Design review of a minibinder against a Weissella halotolerans phosphoesterase

The target is this phosphoesterase sequence, possibly one domain of the full protein: MMTQYVVVSDAHGDAAILNRIRQAYQGRVDQLFYLGDAELKSTDPSLQAYQVVAGNMDTDPAFPKERVYQDPTARLYLSHGHLYHSQRDPLALLLAGKEQHADIILTGHTHRLGVELVDCCLMLNPGSIALPRGPYANIGGIYAILTVTANTFGVAFYNRQLEKVPTLSVQIARPKN

The starting binder is a 63-residue miniprotein: GGLYLVVRTFRDLRDENGEFSLEADLKILAPPGHVTPADVEADEAFFRSYSKRVFEALKKERQ

Predicted complex (target, then binder):
Amino acid sequence: MMTQYVVVSDAHGDAAILNRIRQAYQGRVDQLFYLGDAELKSTDPSLQAYQVVAGNMDTDPAFPKERVYQDPTARLYLSHGHLYHSQRDPLALLLAGKEQHADIILTGHTHRLGVELVDCCLMLNPGSIALPRGPYANIGGIYAILTVTANTFGVAFYNRQLEKVPTLSVQIARPKN
Amino acid sequence: GGLYLVVRTFRDLRDENGEFSLEADLKILAPPGHVTPADVEADEAFFRSYSKRVFEALKKERQ
Repeated sequence: MMTQYVVVSDAHGDAAILNRIRQAYQGRVDQLFYLGDAELKSTDPSLQAYQVVAGNMDTDPAFPKERVYQDPTARLYLSHGHLYHSQRDPLALLLAGKEQHADIILTGHTHRLGVELVDCCLMLNPGSIALPRGPYANIGGIYAILTVTANTFGVAFYNRQLEKVPTLSVQIARPKN
Repeated sequence: GGLYLVVRTFRDLRDENGEFSLEADLKILAPPGHVTPADVEADEAFFRSYSKRVFEALKKERQ
């Protein structure tokens, strides 16, 4: 069994790209996640079908600050990361996800894409679809697709044209714990 | 963090005497063309510090 998640973050008001990604993947993947700093109202149609958490720039109180999502394949903890000061050190966020017994932590905030496997828990930051930072920023806006099986985590990154970035993919063995 | 796309693996290991240890791996995927040797060293330095903090947190949790 293979489960696919689209993971997007830090759009900072770019409703058009969020809607384009939604239209391309809704009904074709198992879930869409949006990890914060939309700077849109929670009722904005571009956010339909996304499981959303609030970032530090979001003011609509209808957005939850954090979320646990569970399906038959994985237990996911969603947090933008600003509440844990993840721009300084990811440790507090890791411990928060472990307290929730997560297999996967999805986060944003830093605008820096990243994949880490820490003590049986995958931490994924898809980067920013609007304002990327870090060593991959010259690619432009970016998002991720996470593919999960019983034995593997697969992560591939995609640009704003919804094209796979060929040098930015990884397959990681999924530890049992 | 991560200056690069990395895989960091932290596994709880026991030596032949039963002492707790932590294995950490770092794999850097093909970096973009704007990465300097100083950027690589800074990311590796952060990884070493972070690994120690993860180790101490996991050790405390398991005691």

The site centers on a target strand, G114 to V118, flanked by loop residues R112, L113 and D119. Nearby are a hydrophobic patch including F157, L168 and I172, and a helix carrying P90, L91, L95 and K98. The binder lays its first strand along the target's strand and its helix against the target's helix. All structures and binding changes here are computed predictions, not observations. Each mutant is compared with the parent, meaning the best design up to that point.

With L5W and Y50K, predicted binding is reduced. In the parent, binder L5 nestles among target residues including L113, V115 and F157, while binder Y50 rests against target P90 and L91. The mutant cannot be placed reliably, so its contacts are unknown. Tryptophan may crowd the first site and lysine may cover the second poorly, but the effects cannot be separated.

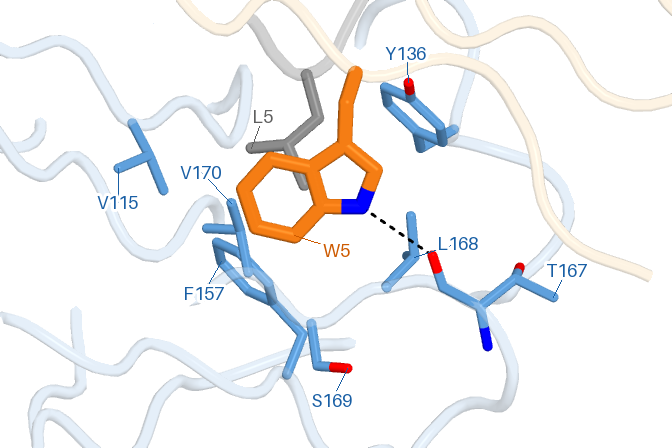
L5W near target V115, Y136, F157 and L168, with the old side chain gray, the new one orange and target residues blue. The close-ups each come from a single predicted structure, whose polar contacts are dashed; the text counts only contacts that most of the models share.

The mutant carrying L3E and L58D is predicted to underperform the parent. Binder L3, in a loop, grazes target P135 and Y136, and helical L58 lies against target K98 and D119. The new binding mode is uncertain. Both substitutions trade a hydrophobic side chain for an acid, and D58 could be repelled by target D119.

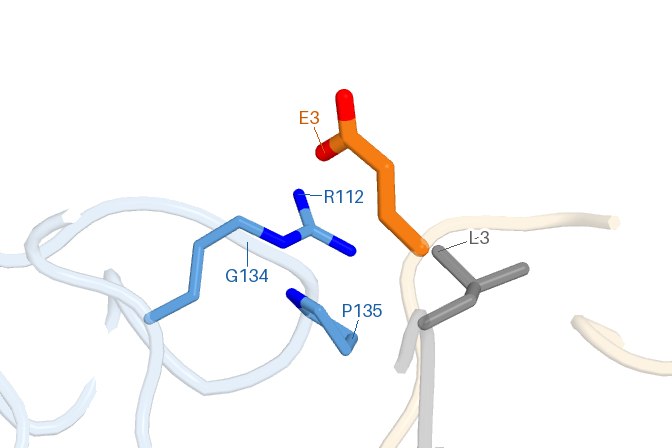
L3E near target R112, G134 and P135.

L29Y with L58K is a predicted regression from the parent. L29, on the binder's second strand, only skims target Y136, T167, S169 and V170, and again no dependable pose emerges. Mutants with either charge at binder position 58 fare worse, which suggests that leucine's nonpolar contact matters, although each includes another substitution.

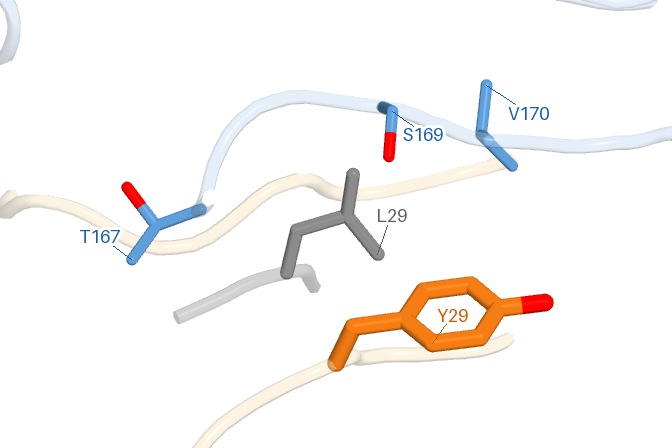
L29Y near target T167, S169 and V170.

Given T9R, the binder is expected to fall short of the parent. T9 lies in the binder's first strand, lightly touching target L117. The mutant has no trustworthy pose, but a long, charged arginine plausibly fits badly where a small, strand-favoring threonine meets a leucine.

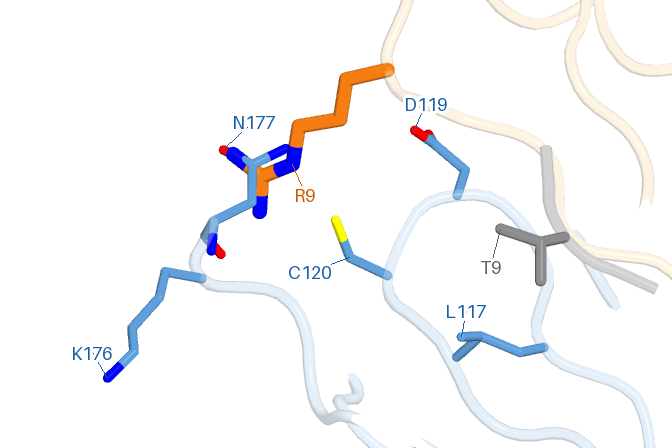
T9R near target L117, D119 and C120, with the mutant laid onto the parent's pose.

With H34Q in place, the binder is predicted to outbind the parent by a large margin. Binder loop residue H34 brushes target N138, and Q34 brushes both N138 and I139, too little change to explain the gain alone. The pose also shifts: binder L3 now settles against target L113 and I142, and binder Y4 hydrogen-bonds to target R112. The benefit probably comes from this reseating. This mutant becomes the parent.

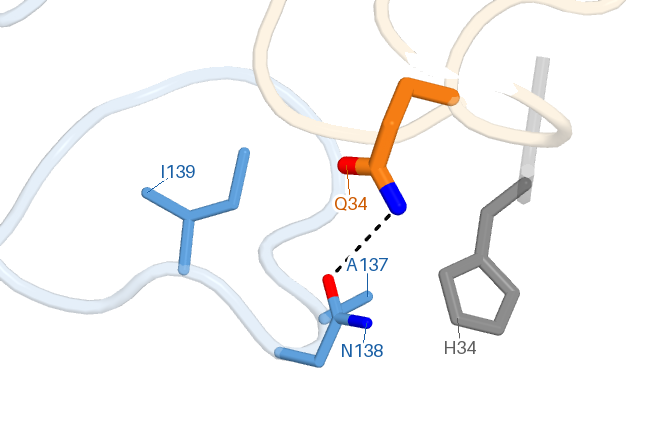
H34Q near target A137, N138 and I139, with the earlier binder laid onto the mutant's pose.

The R11K mutant is likely to bind far less avidly than the parent. R11, in the binder's first strand, has no consistent contact with the target, and lysine keeps its charge, yet the mutant's placement is uncertain. The contacts do not explain this result.

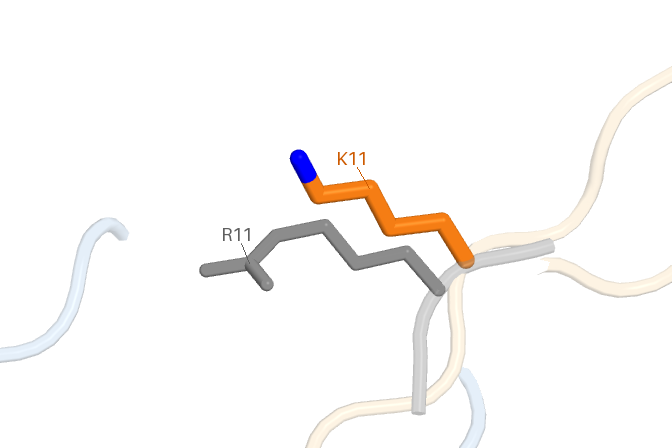
R11K, with no target residue close enough to be drawn.

After G1S, predicted binding is essentially unchanged. The binder's N-terminal glycine grazes target Y136, whereas serine makes no lasting contact, so that touch seems to count for little. The parent keeps G1.

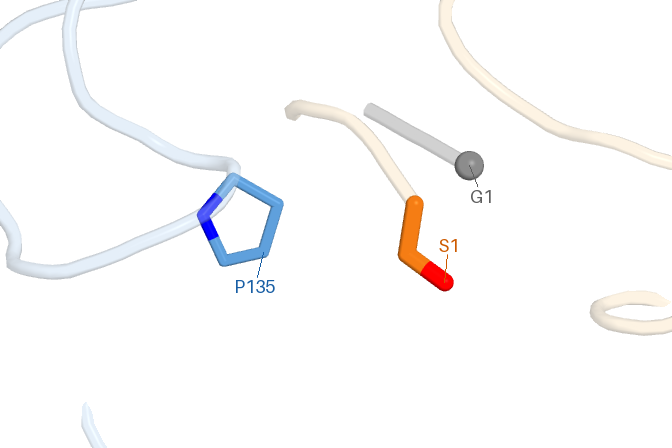
G1S near target P135.

The mutant carrying P31I and R53Q is predicted to underperform the parent badly. Binder loop residue P31 sits against target I139 and L168, and helical R53 forms a salt bridge with target D89. No reliable pose is found. Isoleucine lacks proline's backbone constraint and glutamine cannot form the ion pair, so either could be responsible.

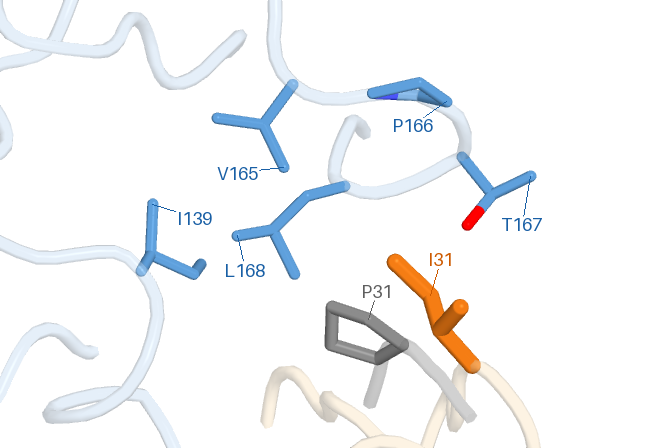
P31I near target I139, V165 and L168.

R62Y is a large predicted regression. R62, at the end of the binder's helix, forms a salt bridge with target D119, which neutral tyrosine cannot do. Although the mutant's pose is unresolved, this single substitution suggests that the charge pair helps anchor the helix.

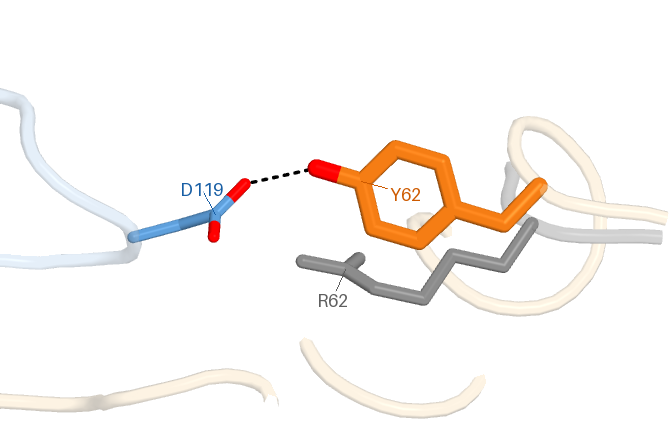
R62Y near target D119.

Given L5F, the binder is expected to fall far short of the parent. Binder L5 now fits against target L113, G114 and F157, and the mutant cannot be positioned with confidence. Phenylalanine is also hydrophobic, so the likely problem is shape: a rigid ring may not fit where leucine does, as the L5W mutant also suggests.

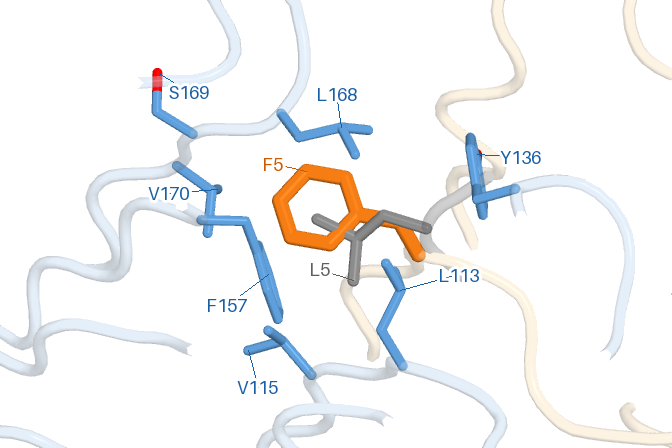
L5F near target L113, V115, F157 and L168.

With R11K and D12A in place, the binder is predicted to outbind the parent. Binder D12, in the first strand, sits close to the like-charged target D119. A12 removes that charge and makes a backbone hydrogen bond to D119, which K11 touches lightly. Binder V6 also gains a backbone hydrogen bond with target L113. Since R11K alone does much worse on the same parent, D12A appears to make the difference, probably by relieving repulsion, though it is not tested alone. Both substitutions are carried forward.

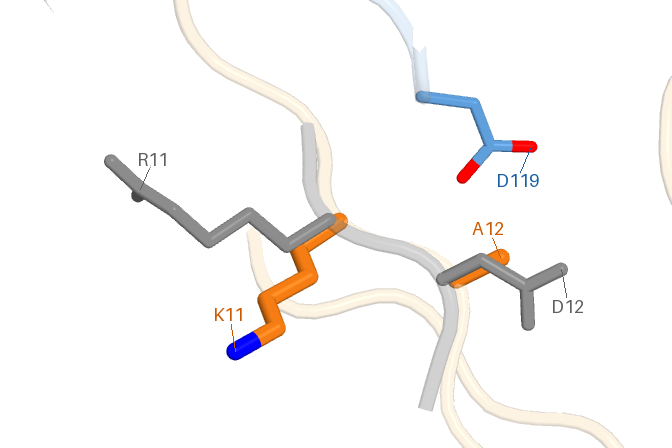
R11K and D12A near target D119.

The mutant with L3P and R8F is likely to bind far less avidly than the parent. Binder L3 contacts target L113, I142 and L168, whereas P3 rests against I139 instead. Binder F8 keeps R8's backbone hydrogen bonds to target V115 and L117 and still lies against E116, but loses the salt bridge to it. The bond between binder V6 and target L113 also disappears. Lost packing, charge pairing and strand pairing may all contribute.

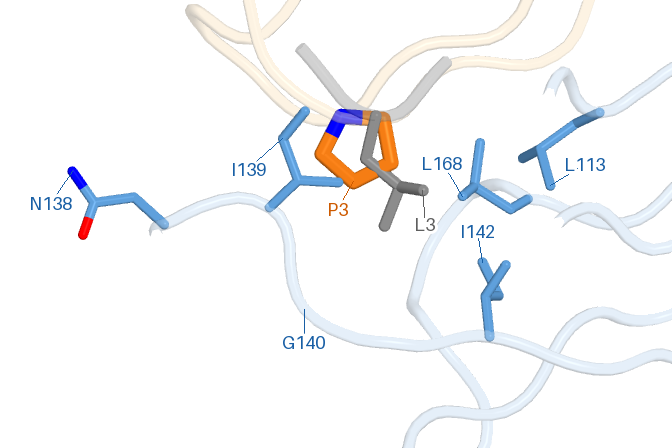
L3P near target L113, I139, I142 and L168.

After P31A and D43M, predicted binding is reduced. Binder P31 sits against target L168, while the smaller A31 only skims T167. Helical D43 forms a salt bridge with target R112, while M43 makes no stable contact. Binder L3 also loses touch with target I142. Either substitution could account for the decline.

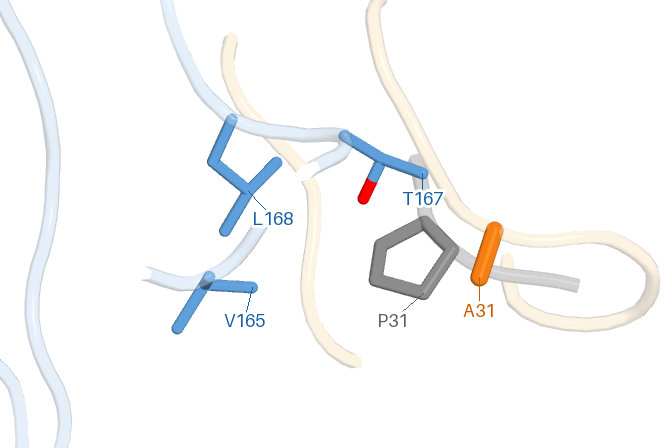
P31A near target V165, T167 and L168.

The mutant carrying K27E and D43E is predicted to match the parent. Position 27, on the binder's second strand, makes no regular target contact with either charge. Binder E43 preserves the salt bridge to target R112, suggesting that either acid serves. Neither substitution is kept.

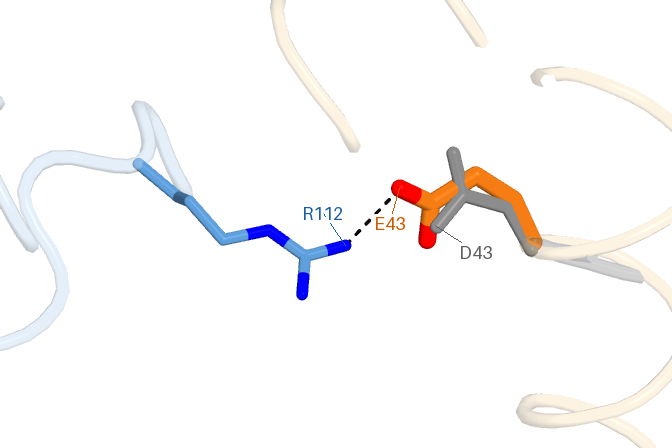
D43E near target R112.

G1S, made on the current parent, brings no appreciable predicted change. Here binder G1 has no persistent contact and S1 brushes target N138 and I139. Light contact at this terminus again seems unimportant, and glycine stays.

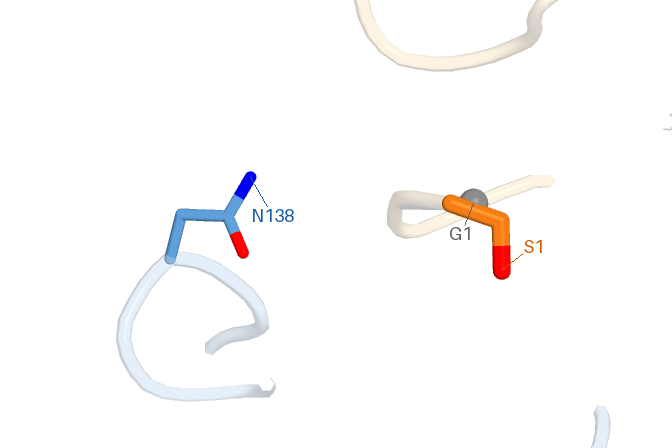
G1S near target N138.

Given L5I and D43A, the binder is expected to fall far short of the parent, and its pose is uncertain. Isoleucine matches leucine's size but branches nearer the backbone, which may spoil binder position 5's fit against target L113, G114 and F157. Binder A43 cannot pair with target R112. Both explanations agree with earlier mutants, and neither is isolated.

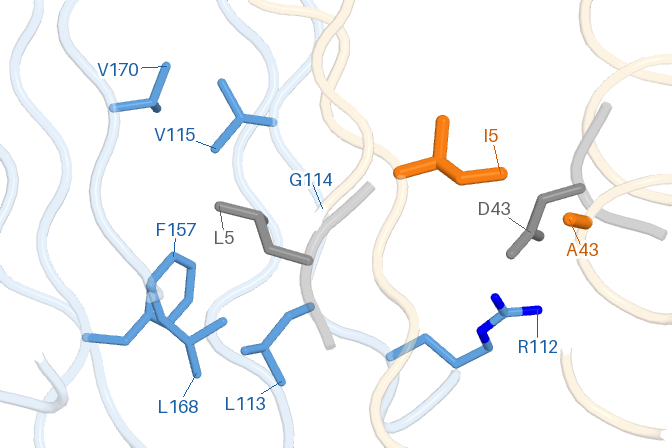
L5I and D43A near target R112, L113, G114 and F157, with the mutant laid onto the parent's pose.

The best design overall carries R11K, D12A and H34Q. It has a confidently modelled interface and is predicted to bind far better than the starting binder: GGLYLVVRTFKALRDENGEFSLEADLKILAPPGQVTPADVEADEAFFRSYSKRVFEALKKERQ

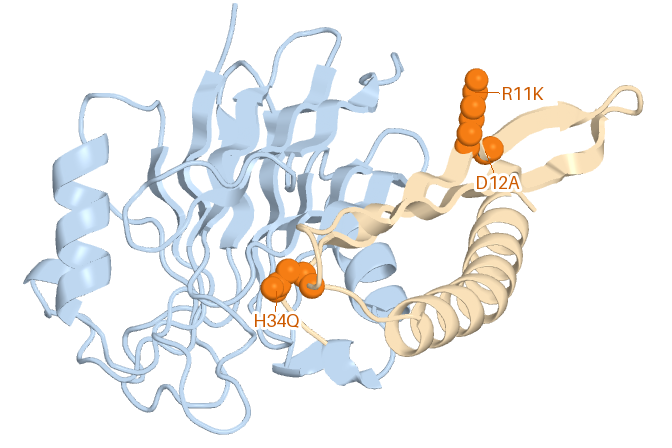
The final complex, with the target pale blue, the binder pale orange and the side chains at R11K, D12A and H34Q as orange spheres.

For this target, the predictions favor a binder strand whose backbone, at V6, R8, F10 and A12, hydrogen-bonds along target L113 to D119. They favor leucine at binder position 5, against target L113, G114 and F157, and a small residue such as threonine at 9. Glutamine at 34 accompanies a pose that seats binder L3 against target L113 and I142. Binder P31 against target L168, Y50 against P90 and L91, and L58 against K98 and V118 look worth keeping, though they, like L3, are only changed in pairs.

Around this packing, the predictions favor complementary charges: binder R62 with target D119, R8 with E116, R53 with D89, and either acid at 43 with R112. R62 has the most direct support, while the pairing of binder E61 with target K98 is untested. Binder positions 1 and 27 appear tolerant. The predictions argue against an aromatic ring at 5, arginine at 9, charges in place of the interface leucines, and an acid at 12 beside target D119. Lysine at 11 is supported only together with alanine at 12.